Mutants of a minibinder against a Staphylococcus SMI1/KNR4 family protein

Target, the SMI1/KNR4 family protein: MEFKKFGEMSKEKIKWLEQKYRVTFPNDYKQFLLGNNGGFFNIENMNKVPVDELNDNIYMEVLYGCDTPYDVTNIEYWMDEFESELIEESIIIGNDLSQGFLVLILLEGYEGVYFWDDGHNFESSNDEENTYFIAETFTNFLKKYNINNIDHMRI

Starting binder, 65 residues: RKRLSDLNELGQVFLLLFHRAVDKRFAKIARKKGLGSDATFADFTPDETAEVINYYNKLMDQLLA

The target site is rich in aromatic residues, including F40, Y70, Y77, W78, F82 and F101, and in acidic ones, including E61, D71, E81, E85 and D118. The binder makes most of its contacts through helix 1, with support from helix 2. Nothing here is measured: all structures and effects on binding are a model's predictions.

Against the target, the L16F+L17Y mutant is predicted to perform on par with the starting design. In helix 1, F16 finds no steady partner. Y17 gives up leucine's contact with target V62, but reaches target E61 and N95 and hydrogen-bonds to Y64 and the V72 backbone. Binder E9 meanwhile loses target K4 and F40, which may offset those additions. Neither mutation is kept.

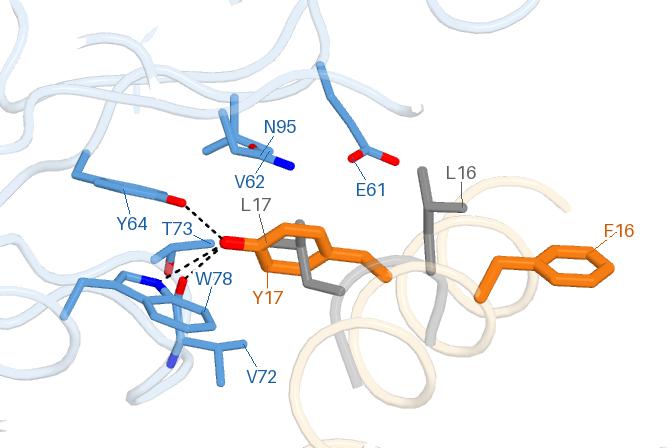
L16F+L17Y, with old side chains in gray, new ones in orange and target residues, including E61, Y64 and V72, in blue. Throughout, dashed lines are the polar contacts of just the one model drawn; the description keeps to bonds found in a majority of the models.

The binder carrying K28R matches the starting design in predicted binding. This helix 1 arginine repeats lysine's salt bridge and backbone hydrogen bond to target E81 and adds contact with target F82. Either cation seems to serve, and K28 stays.

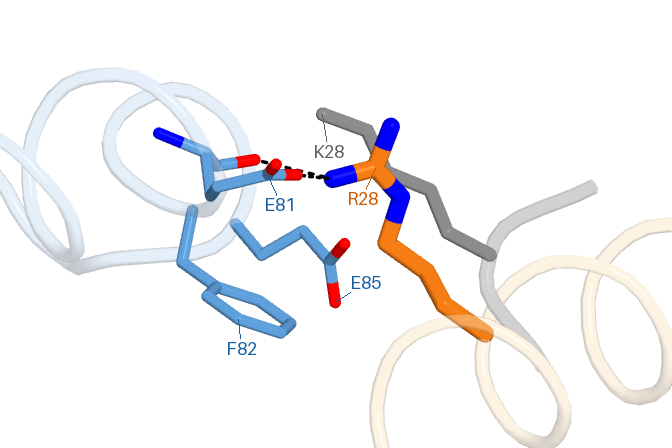
K28R with target E81, F82 and E85.

By the model's reckoning, L16V is as good a binder as the starting design. Leucine only grazes target I43 and E61, and valine has no lasting contact, so there is probably little to lose. The mutation is not kept.

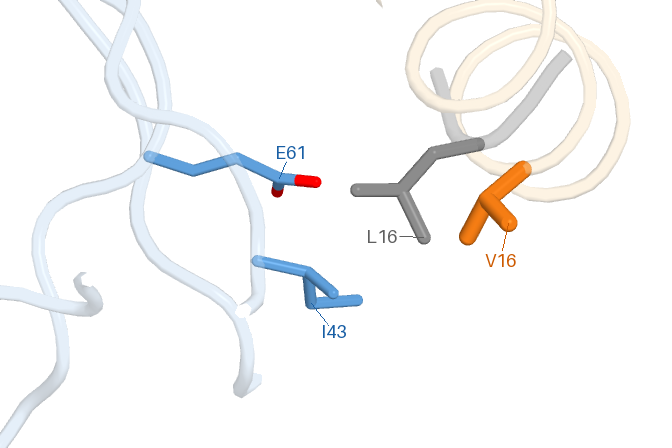
L16V with target I43 and E61.

For R20M, the computed result is a gain in binding over the starting design. In helix 1, arginine forms a salt bridge with target E61 and hydrogen-bonds to the backbone of target D96 and L97. Methionine instead lies against target W78, N95, Q99 and F101, and binder D23 gains a hydrogen bond to Q99. An uncharged side chain may suit this partly aromatic patch better than a bulky cation. R20M is carried forward.

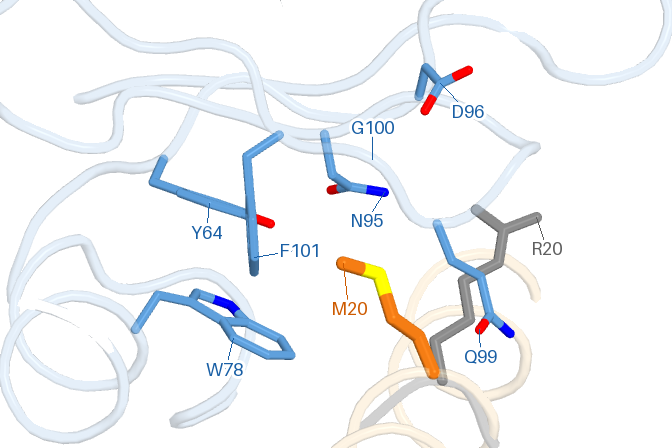
R20M with target W78, N95, Q99 and F101.

With L16R+F18V, predicted binding is far stronger than that of the best design so far. L16 merely rests against target E61, whereas R16 forms a salt bridge with it, supplying the positive partner that E61 lost with R20M. Binder position 18 has no steady target contact before or after. The charge pair is a plausible cause, but the two mutations arrive together and neither can take the credit. Both are carried forward.

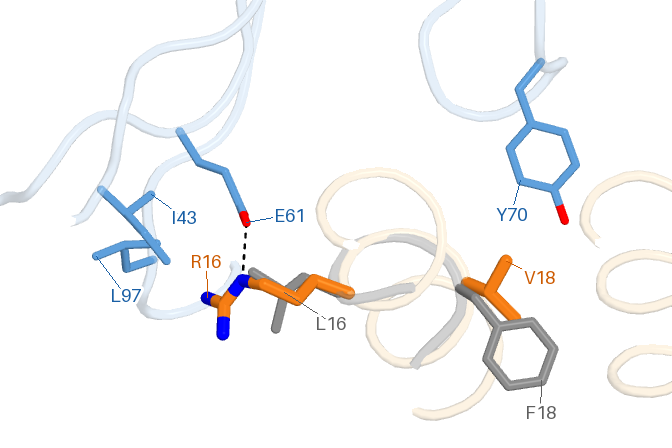
L16R+F18V with target I43, E61, Y70 and L97.

L17V: no change in predicted binding. Leucine touches target E61, V62, V72 and T73, while the shorter valine keeps only V72, which binder V18 now also meets. Leucine's wider reach appears dispensable, but L17 stays.

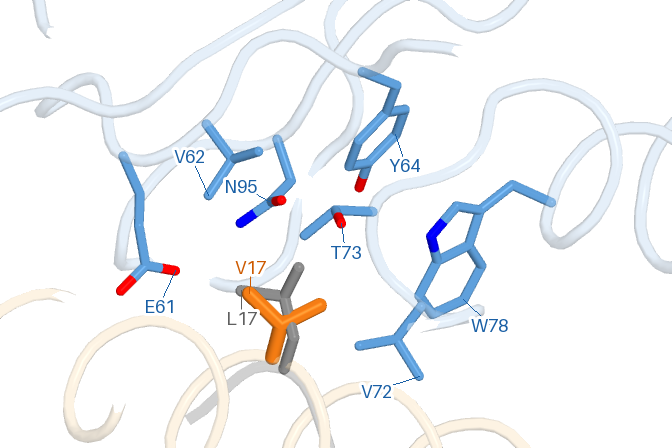
L17V with target E61, V62, V72 and T73.

In the model, H19N performs on par with the best design so far. Histidine and asparagine both only brush target Q99, suggesting that this helix 1 position is peripheral. H19 is retained.

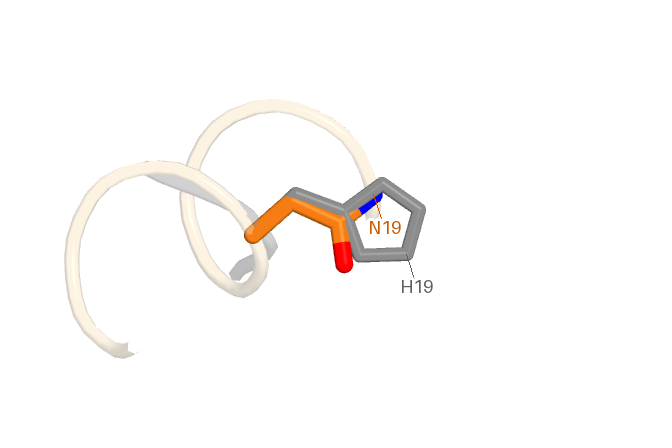
H19N, with no target residue near enough to draw.

Carrying F14V, the binder outperforms the best design so far in predicted binding. The helix 1 phenylalanine spreads over target F6, P69, Y70 and T73. Valine touches only Y70, and binder L10 regains its own contact with that ring. A compact side chain may let the helix settle more comfortably against this target loop, despite touching less of it. F14V is carried forward.

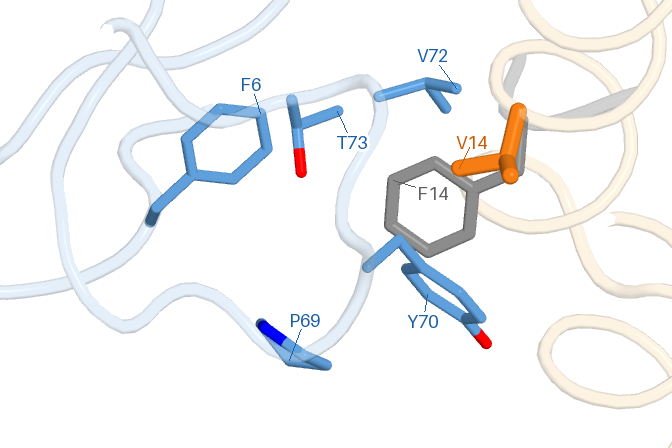
F14V with target F6, P69, Y70 and T73.

The model rates E9Y+V13A a far weaker binder than the best design so far. Early in helix 1, E9 forms a salt bridge with target K4, and both E9 and V13 lean on target F40. Y9 moves to target N42 and E44, and A13 only skims target E61. Losing the charge pair, the cover on F40 or both could explain the drop. Neither mutation is kept.

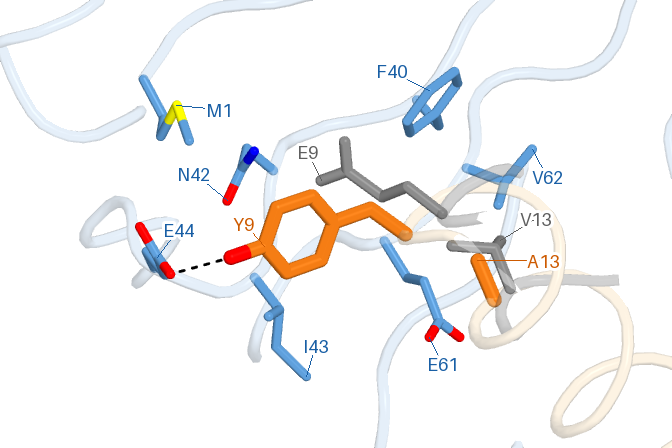
E9Y+V13A with target F40, N42, E44 and E61.

For K2V+R16N, the predicted result is a loss of binding relative to the best design so far. Binder K2, in a loop, has a marginal contact with target Y70 that valine lacks. N16 replaces the salt bridge to target E61 with a hydrogen bond. That shorter, neutral side chain may be a poorer partner, though both mutations remove positive charge from a binder facing an acidic site. Both are set aside.

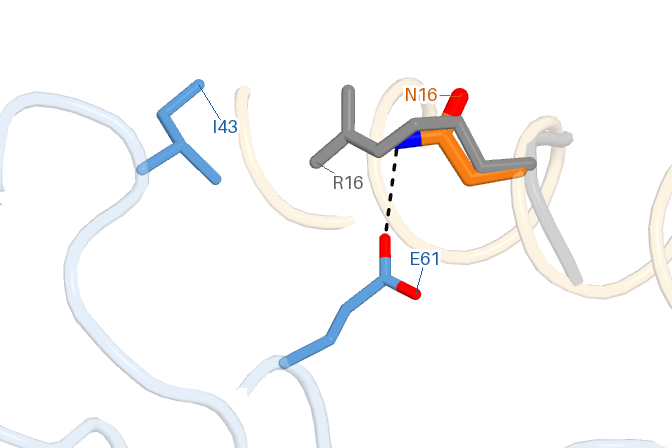
R16N with target I43 and E61.

With V14L, modelled binding is weaker than that of the best design so far. Leucine still meets target Y70, but binder L10 loses that ring, binder L17 loses target E61, and binder E9 comes close to the like charge of target E44. As with phenylalanine, extra bulk here may shift how the helix sits. V14 stays.

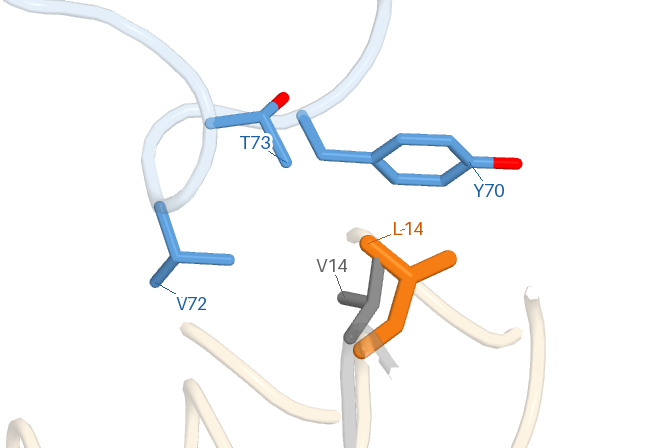
V14L with target Y70, V72 and T73.

R16H: no change in computed binding. Histidine trades the salt bridge to target E61 for a hydrogen bond and rests against target E61 and L97. A salt bridge therefore seems optional when a polar contact comes with some packing. R16 is retained.

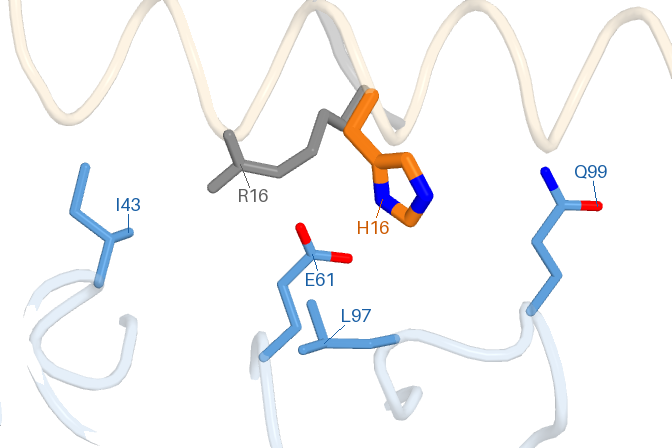
R16H with target I43, E61, L97 and Q99.

L17V, now in a binder that has V14, is predicted to perform on par with the best design so far. Valine again holds target V72 while giving up target E61 and V62, consistent with a tolerant position. L17 stays.

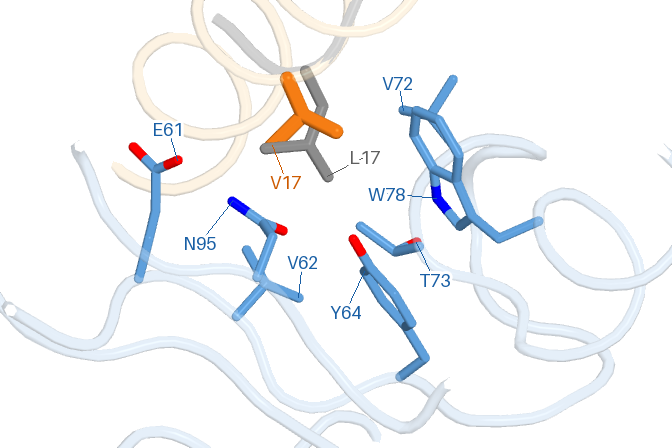
L17V with target E61, V62, Y64 and V72.

The binder carrying G36D is expected to match the best design so far. Neither residue at this binder loop position makes steady contact with the target, so the added charge probably lies too far away to matter. It is not kept.

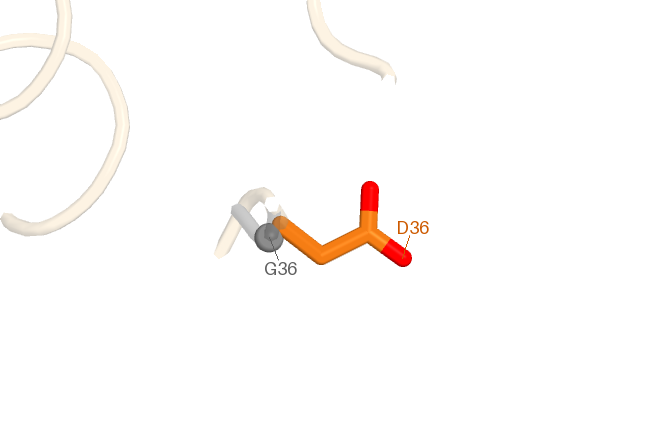
G36D, with no target residue near enough to draw.

By the model's reckoning, L59W binds as well as the best design so far. In helix 2, tryptophan keeps leucine's contacts with target V72 and Y77 and adds target D71, which also gains a salt bridge from binder K58. However, binder Y55 loses target Y77 and binder L63 loses target Y70, so the changes may cancel. L59 stays.

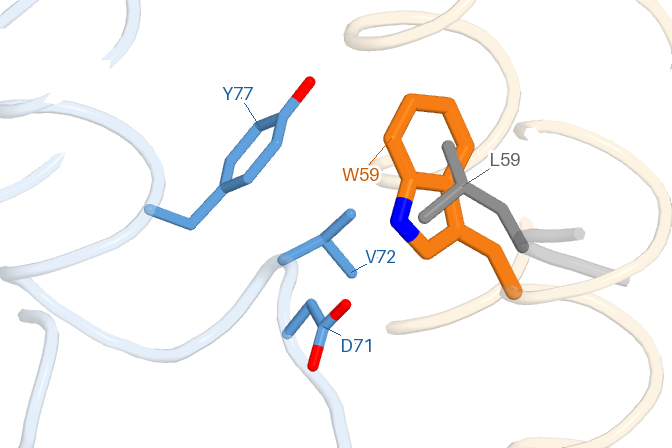
L59W with target D71, V72 and Y77.

For L59Y, the computed result is parity with the best design so far. Tyrosine likewise adds target D71 to V72 and Y77, and binder Y55 gains a hydrogen bond to target E81. The contacts do not explain why these additions bring no benefit. Leucine is again retained.

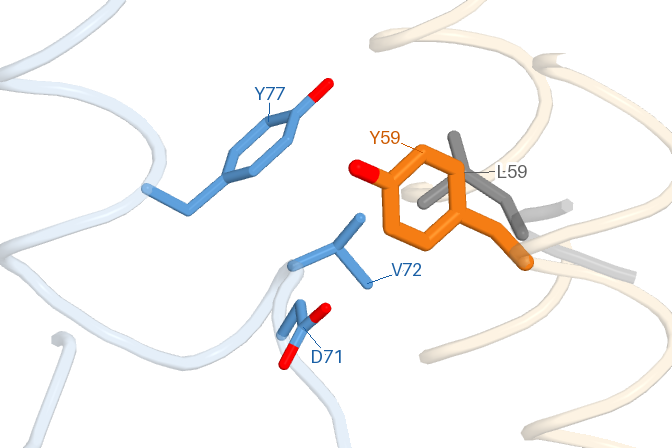
L59Y with target D71, V72 and Y77.

With M20S, predicted binding is on par with that of the best design so far. Serine keeps only target Q99, dropping W78, N95 and F101. Binder K24 picks up W78, while binder D23 loses its hydrogen bond to Q99. This suggests that the R20M gain owes more to removing arginine than to methionine's packing. M20 stays.

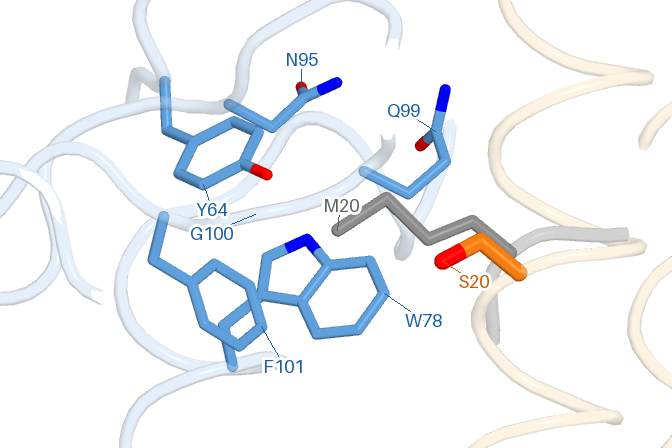
M20S with target W78, N95, Q99 and F101.

Q62R: no change in predicted binding. The helix 2 glutamine lies against target Y70 and D71 and hydrogen-bonds to the side chain and backbone of D71. Arginine substitutes a salt bridge to D71, while binder Y55 and L59 lose some packing. The exchange appears even, and Q62 stays.

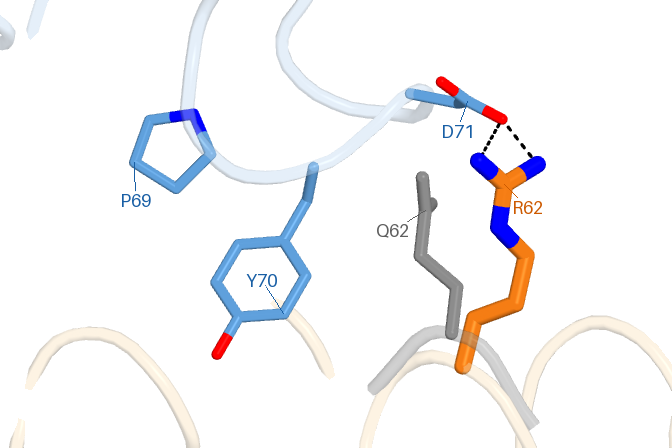
Q62R with target P69, Y70 and D71.

Against the target, L10V is modelled to perform on par with the best design so far. Valine keeps this helix 1 position on target F40 but no longer reaches target Y70. Farther along, binder R31 switches its salt bridge from target E85 to D127. The shorter side chain seems sufficient, but it is not carried forward.

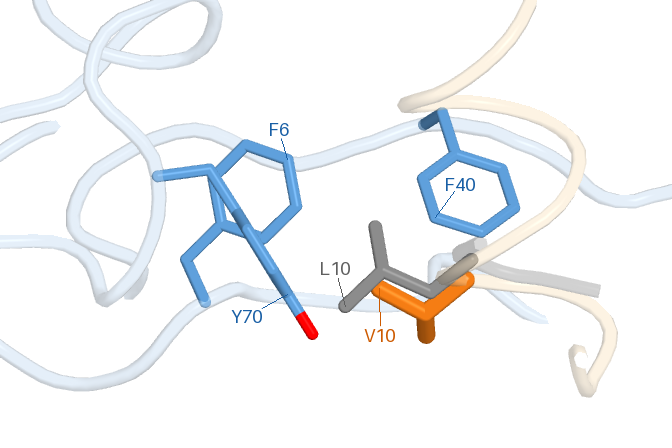
L10V with target F6, F40 and Y70.

The best design overall is F14V+R16-containing and carries four mutations in all, F14V+L16R+F18V+R20M. It is predicted to bind far better than the starting design, with a confidently modelled interface.

Final binder: RKRLSDLNELGQVVLRLVHMAVDKRFAKIARKKGLGSDATFADFTPDETAEVINYYNKLMDQLLA

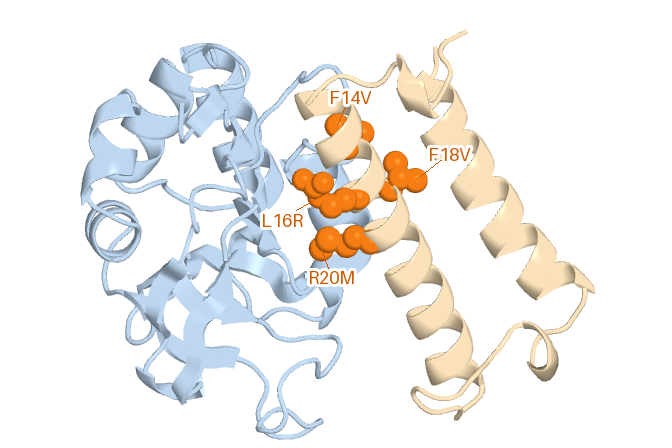
The final complex, with the target in pale blue, the binder in pale orange and the side chains that differ from the start as orange spheres.

The predictions favor a binder whose first helix combines modest hydrophobic side chains with partners for the target's charges. Binder E9 and V13 cover target F40, with E9 also pairing with target K4, and replacing them together is very costly. Binder position 14 does best with a compact valine against target Y70. Position 16 suits arginine or histidine engaging target E61, although the large gain with arginine is seen only alongside F18V. Position 20, beside target Q99, suits an uncharged residue, either methionine or serine.

Farther along, binder K24, R25, K28 and R31 face the acidic target residues D118, E81 and E85, though no mutant tests removing those charges. In helix 2, binder Y55, L59, Q62 and L63 cover target Y77 and the loop from Y70 to V72. Binder positions 10, 17, 59 and 62 accept the alternatives tried without predicted gain, so added contact alone is a poor guide. The predictions argue against phenylalanine or leucine at binder position 14, arginine at 20, and the paired mutations E9Y+V13A and K2V+R16N.